Q: The target is an HTH tetR-type domain-containing protein from Secundilactobacillus, with this sequence: MARTKAFEIDEVLDKAMRLFWTQGYEKTSMQDLVDTMGINRKSIYDTFGDKHTLFLKTLKRYDAFATGLFQTASDSETTLIGKLRAIFRSAAFQDPTSPKGCLMVNSATELAVIDPEVGAILKEMFARNQHQFATMLGQAQLRGELATNLDPDALASYLNNAFTGLRVMTKVQPSDQELDQIIDMTLATIKS

The starting minibinder is: DSFKKFLLRQMKKFIKNHFKQFLKDYKALIKNGASDEKFQKLFDFFFDRFDDQIDFYLDLLFE

Predicted starting complex, target first:
Amino acid sequence: MARTKAFEIDEVLDKAMRLFWTQGYEKTSMQDLVDTMGINRKSIYDTFGDKHTLFLKTLKRYDAFATGLFQTASDSETTLIGKLRAIFRSAAFQDPTSPKGCLMVNSATELAVIDPEVGAILKEMFARNQHQFATMLGQAQLRGELATNLDPDALASYLNNAFTGLRVMTKVQPSDQELDQIIDMTLATIKS
Amino acid sequence: DSFKKFLLRQMKKFIKNHFKQFLKDYKALIKNGASDEKFQKLFDFFFDRFDDQIDFYLDLLFE
């Protein structure tokens, strides 16, 4: 079976990821993938496997993408509150060239309950986000920026939930003021 | 390929910024006269995060 080397695996995987991000797993047909990825059906199967296997690969790619955005936002600031604000604002005020919302969150609502394999990957992705928050909070406690009587793991769980909810809210396009008010209220819980 | 180059750039950025943050936190602990226990927690945070993130990038690079 001939496998073309005329396409870049990374580029076509990115196109598949963005299609699933836009319209979800179930609504995306193999023909939609052929049209978007620009390679024939056989090449998709030979390179990535079936639709389900391809989707799992797109989730892992999205994980790397989202982890990078989180880190970039965190690194742009030096204080705990500054880092958290930058992270939350990066989700609220997405790059206009990206699909709306979050592939991770969208996939959780569509598939997590009914697809154990997708659910396991999503659990790891949510755990990675929580760990990133927990690490920031623990370091802030060492610096004296956060009260030491607070449980950084519990607070990280709260922040991870707030972050998830914000990514849902952005899909209904609230005003910039409303998004900033949500972020301000979220961060107010940390300041106390 | 371009995704592997992207992952390598992200990994380099992480390493640089992780050490920069560690140095900032270390200096703060020195300035505040922190206990040995607080320094140990700082090292634990640093290495735990480093190991998890590097393993994440390596898993993707060798997938």

Which part of the target is involved?

A: A mostly helical surface, including the stretches from Lys60 to Asp75 and from Arg128 to Arg143. The starting binder, our initial template, has no reliable placement on the target. Every structure and outcome here is computed by a model, and none has been measured.

Q: What does F46Y do in the binder's second helix?

A: It ranks worse, so Phe46 stays. The mutation adds a hydroxyl to the ring, but neither version docks convincingly, leaving no contacts to explain the difference.

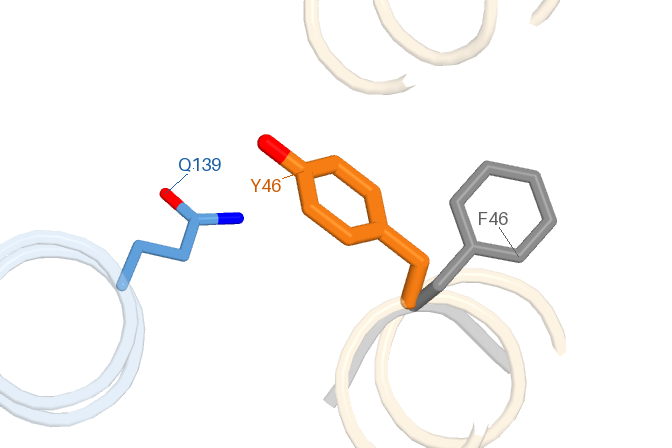
F46Y near target Gln139, with the old side chain gray, the new one orange and target residues blue. The close-ups each come from a single predicted structure, whose polar contacts are dashed; the description keeps to bonds found in a majority of the models.

Q: And D1S, at the binder's N-terminus?

A: This mutant is a better predicted binder and becomes the template. The complex now has a credible arrangement, although Ser1 makes no consistent target contact. Removing a negative charge may ease the approach to the target's acidic Asp10, but that is an inference.

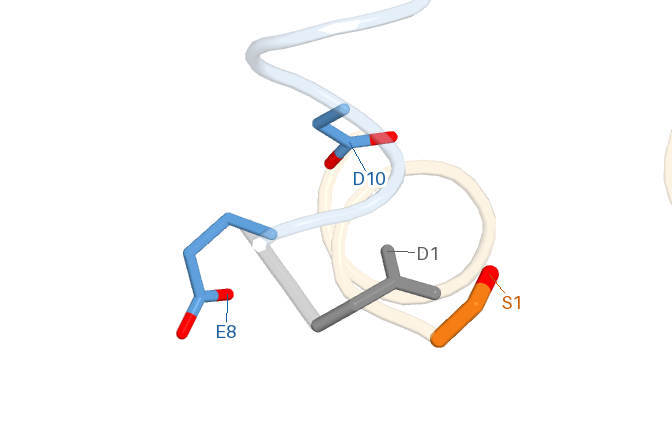
D1S with target Glu8 and Asp10.

Q: What about F3L, in the first helix?

A: The modelled interface deteriorates. The binder's Phe3 rests against target Arg61 and Ala64, while its backbone hydrogen-bonds to target Asp10. With leucine, the placement becomes uncertain. A smaller, branched side chain probably cannot replace the ring's broad surface, so Phe3 is kept.

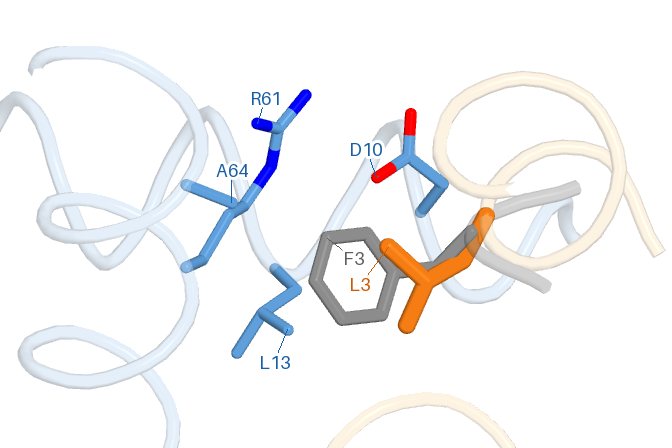
F3L with target Asp10, Leu13, Arg61 and Ala64.

Q: How does F56Y fare, in the second helix?

A: It is predicted to strengthen binding and is carried forward. The binder's Phe56 lies against target Asp63, Ala64, Thr67 and Arg128. Tyrosine stays against Thr67 and Arg128, and adds hydrogen bonds to the Asp63 and Thr67 side chains and the backbone of Asp63 and Ala64. The hydroxyl seems to satisfy polar groups that phenylalanine could only cover. Elsewhere, binder Phe3 gains contact with target Phe65, while binder Leu60 loses contact with target Lys60.

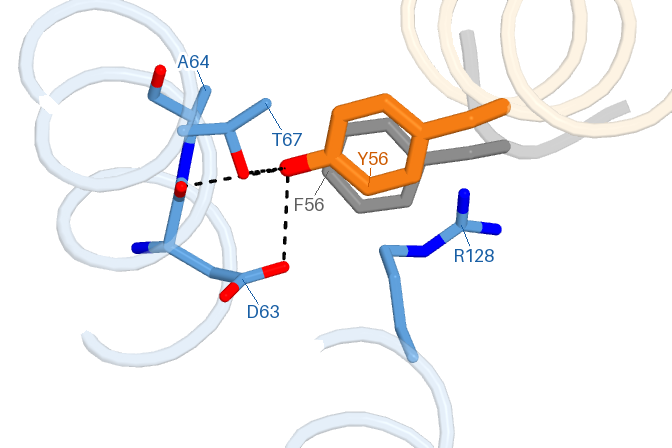
F56Y with target Asp63, Ala64, Thr67 and Arg128.

Q: What happens with Q10M, in the first helix?

A: The modelled interface improves, and Met10 joins the template. The binder's Gln10 only grazes target Gly68 and Gln71. Methionine settles onto Gly68, and there is a backbone hydrogen bond with Gln71. Glycine leaves an open patch on a helix, which a flexible, nonpolar side chain plausibly covers better than an amide does.

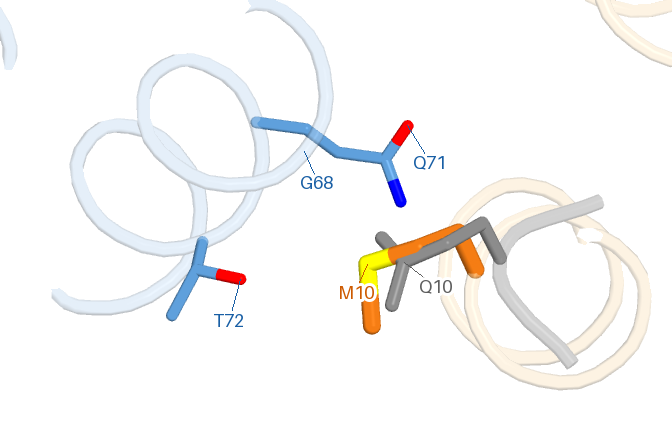
Q10M with target Gly68, Gln71 and Thr72.

Q: And F6L/M10F together?

A: That mutant is a far poorer predicted binder, and neither mutation is kept. In the template, binder Phe6 touches target Phe65 and binder Met10 covers target Gly68. The pair removes one ring and adds another a helical turn away, and the model can no longer place the binder reliably. This mutant alone cannot tell us which mutation is responsible.

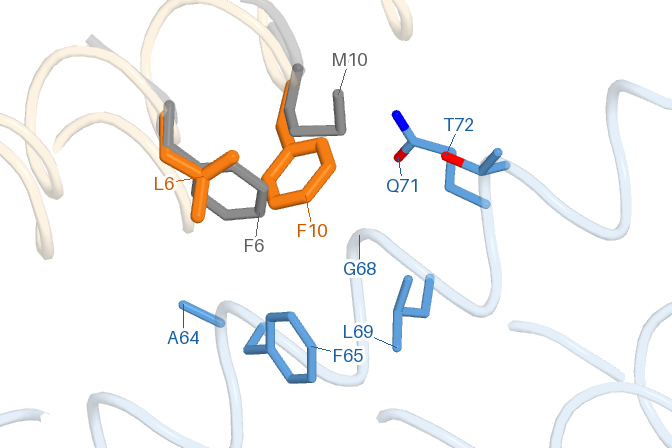
F6L/M10F with target Ala64, Phe65, Gly68, Leu69, Gln71 and Thr72.

Q: What does N32R do, toward the end of the first helix?

A: The ranking is essentially unchanged, so Asn32 stays. It has no lasting contact with the target, and the longer arginine only brushes target Arg143 and Gly144. Such a glancing approach, partly to another positive charge, probably offers little.

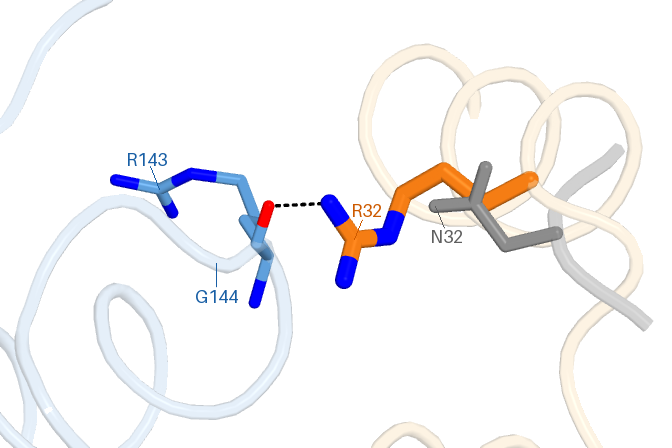
N32R with target Arg143 and Gly144.

Q: What about M10F alone?

A: It is predicted to bind much more weakly, and Met10 is retained. The binder loses its defined position, along with the contacts to target Gly68 and Gln71. A rigid ring may be too bulky where methionine can bend to fit. This mutation is enough to account for the F6L/M10F result, leaving the effect of F6L unknown.

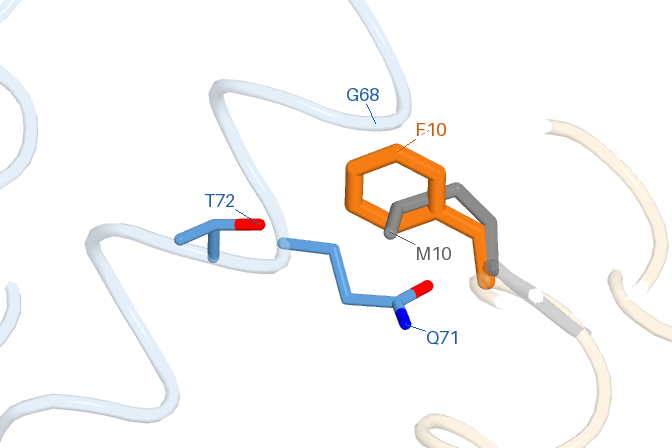
M10F with target Gly68, Gln71 and Thr72.

Q: How does E63W fare, at the binder's C-terminus?

A: Predicted binding stays about level, and the template keeps Glu63. Its salt bridge with target Lys60 gives way to tryptophan lying against target Lys57 and Lys60. Meanwhile, binder Asp52 gains a salt bridge and binder Gln53 a hydrogen bond, both with target Arg128. The gains and the loss may roughly cancel.

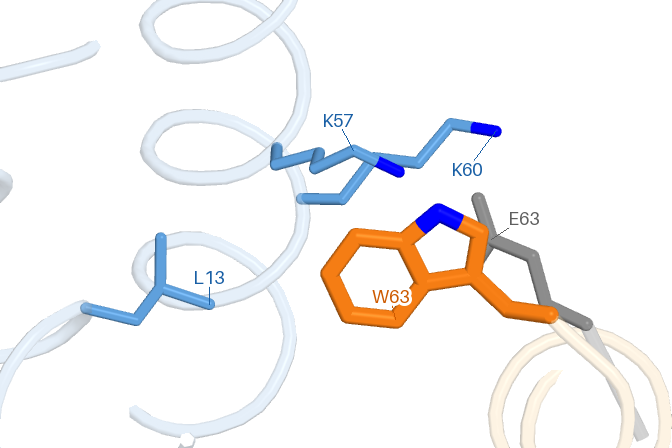
E63W with target Leu13, Lys57 and Lys60.

Q: And F46R?

A: It ranks far worse and is set aside. The binder's Phe46 has no persistent target contact, yet with arginine there the docking becomes unreliable. Lost contacts therefore don't explain it. Since tyrosine also ranks worse, a purely nonpolar ring may be supporting the binder's own fold.

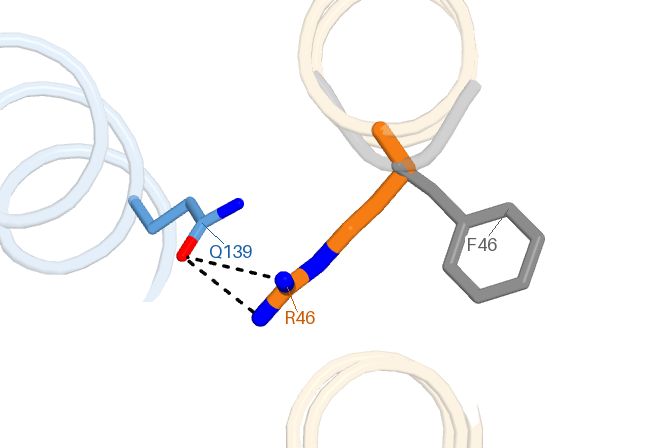
F46R with target Gln139.

Q: What happens next door, with F45M?

A: The modelled interface is neither better nor worse, so the template is unchanged. The binder's Phe45 sits against target Gly138, Gln139 and Leu142. Methionine keeps Gly138 and Gln139 but trades Leu142 for Thr135, suggesting that this patch accepts nonpolar cover without needing a ring.

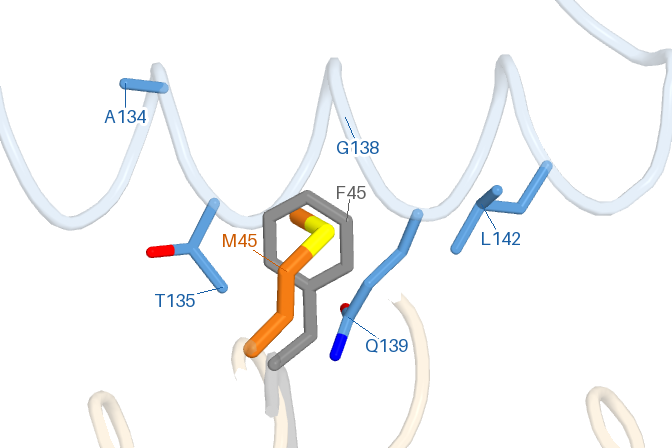
F45M with target Ala134, Thr135, Gly138, Gln139 and Leu142.

Q: What about F45I/D52V, both in the second helix?

A: This mutant is predicted to bind more tightly, and both mutations enter the template. Binder Ile45 still covers target Gly138 and Gln139, though it no longer reaches Leu142. Binder Asp52 only skims target His131, whereas valine rests against it. A nonpolar side chain may suit the face of that ring better than a carboxylate, but neither mutation can be credited separately.

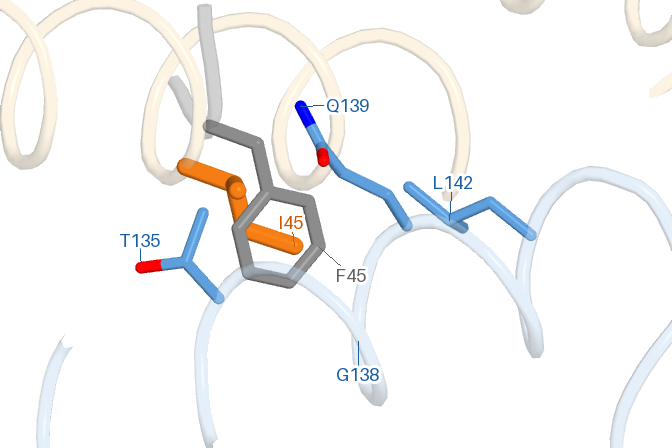
F45I with target Thr135, Gly138, Gln139 and Leu142.

Q: What does F6W do?

A: It ranks about the same, and Phe6 stays. In this template, the binder's Phe6 touches target Ala64 and Phe65. Tryptophan keeps both and extends to Gly68. There appears to be room for a larger ring, but no clear reward for it.

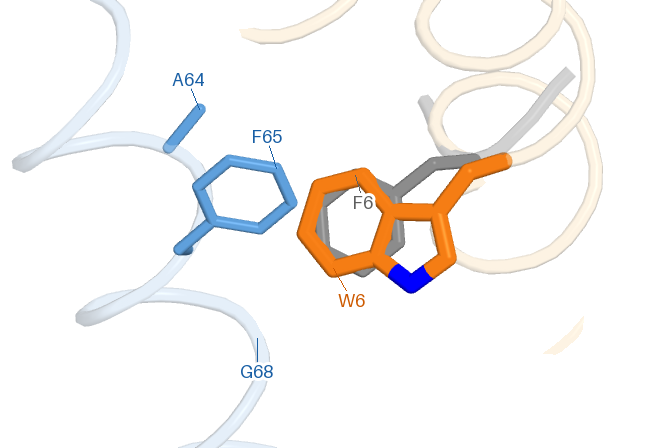
F6W with target Ala64, Phe65 and Gly68.

Q: And S2P, at the start of the first helix?

A: It makes little difference to predicted binding and is not adopted. The binder's Ser2 hydrogen-bonds to target Asp10 through both backbone and side chain. Proline, lacking the backbone NH and the hydroxyl, gives up those bonds and leans on target Phe7 instead. That contact, and proline's ease in a helix's first turn, may compensate.

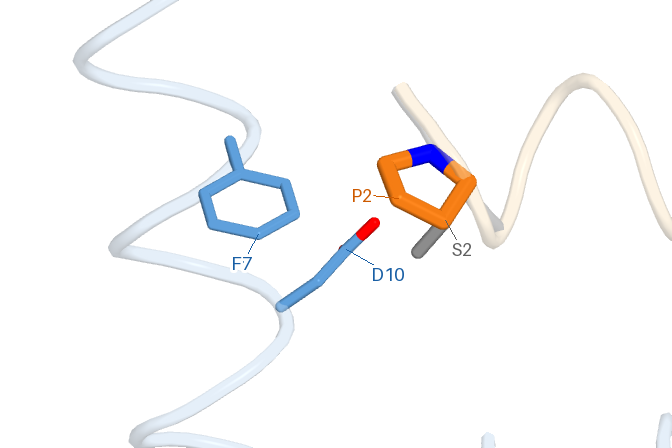
S2P with target Phe7 and Asp10.

Q: How does F3Q fare?

A: It is predicted to weaken binding greatly, so Phe3 remains. The binder's ring spans target Arg61, Ala64 and Phe65, and with glutamine no dependable complex emerges. A polar amide is probably a poor substitute on this largely nonpolar patch.

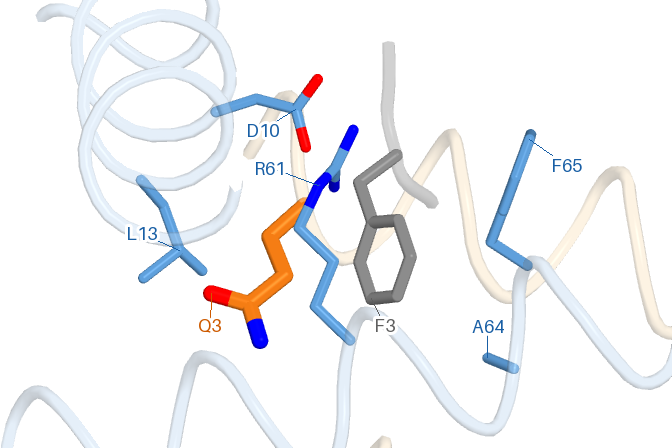
F3Q with target Asp10, Leu13, Arg61, Ala64 and Phe65.

Q: What about F3V?

A: The modelled interface deteriorates sharply, and the template again keeps Phe3. Valine is nonpolar but short, and the placement against target Asp10, Arg61, Ala64 and Phe65 is lost. Together with leucine and glutamine, it suggests that the position needs the size and flat shape of an aromatic ring.

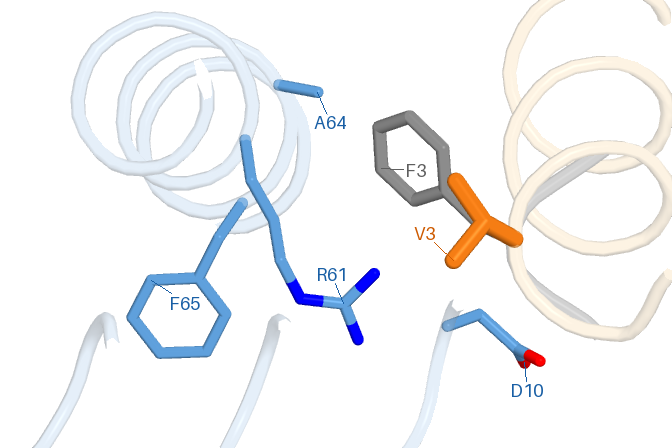
F3V with target Asp10, Arg61, Ala64 and Phe65.

Q: Which design comes out best overall?

A: The one carrying D1S/Q10M/F45I/D52V/F56Y. It ranks far better than the start and has a confidently modelled interface. Its sequence is: SSFKKFLLRMMKKFIKNHFKQFLKDYKALIKNGASDEKFQKLFDIFFDRFDVQIDYYLDLLFE

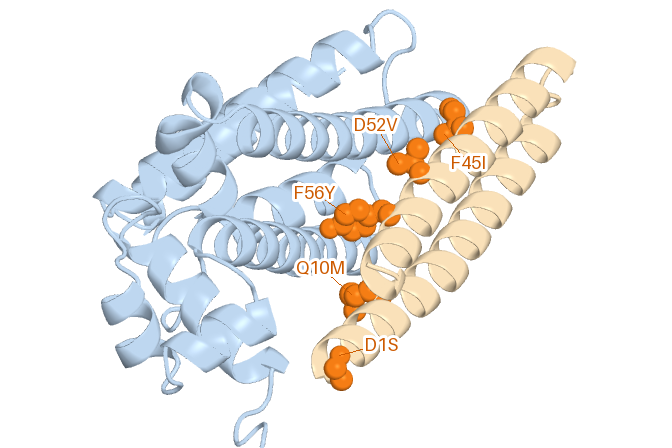
The final complex, with the target pale blue, the binder pale orange and side chains that differ from the start as orange spheres.

Q: What does this target want from a binder?

A: Along the binder's first helix, the predictions favor Phe3 against target Arg61, Ala64 and Phe65, an aromatic residue beside it at position 6, and flexible Met10 over target Gly68. At the N-terminus they prefer serine to aspartate, and in the final model Ser1, Ser2 and the Phe3 backbone all hydrogen-bond to target Asp10.

Along the second helix, they favor Tyr56, which offers a hydroxyl to target Asp63 and Ala64 and a ring to Thr67 and Arg128. They also favor Ile45 and Val52 as a pair, giving nonpolar cover to target Gly138, Gln139 and His131.

Other modelled contacts, whose individual worth is untested, include binder Lys38, Lys41 and Leu42 against target Leu142, and a salt bridge from binder Asp25 to target Arg143. Binder Asn17, Asp48 and Tyr57 hydrogen-bond to target Asp75, His131 and Gln71, respectively.

The predictions argue against smaller or polar side chains at binder position 3, phenylalanine at position 10, and added polarity at position 46, even though Phe46 makes no steady contact with the target.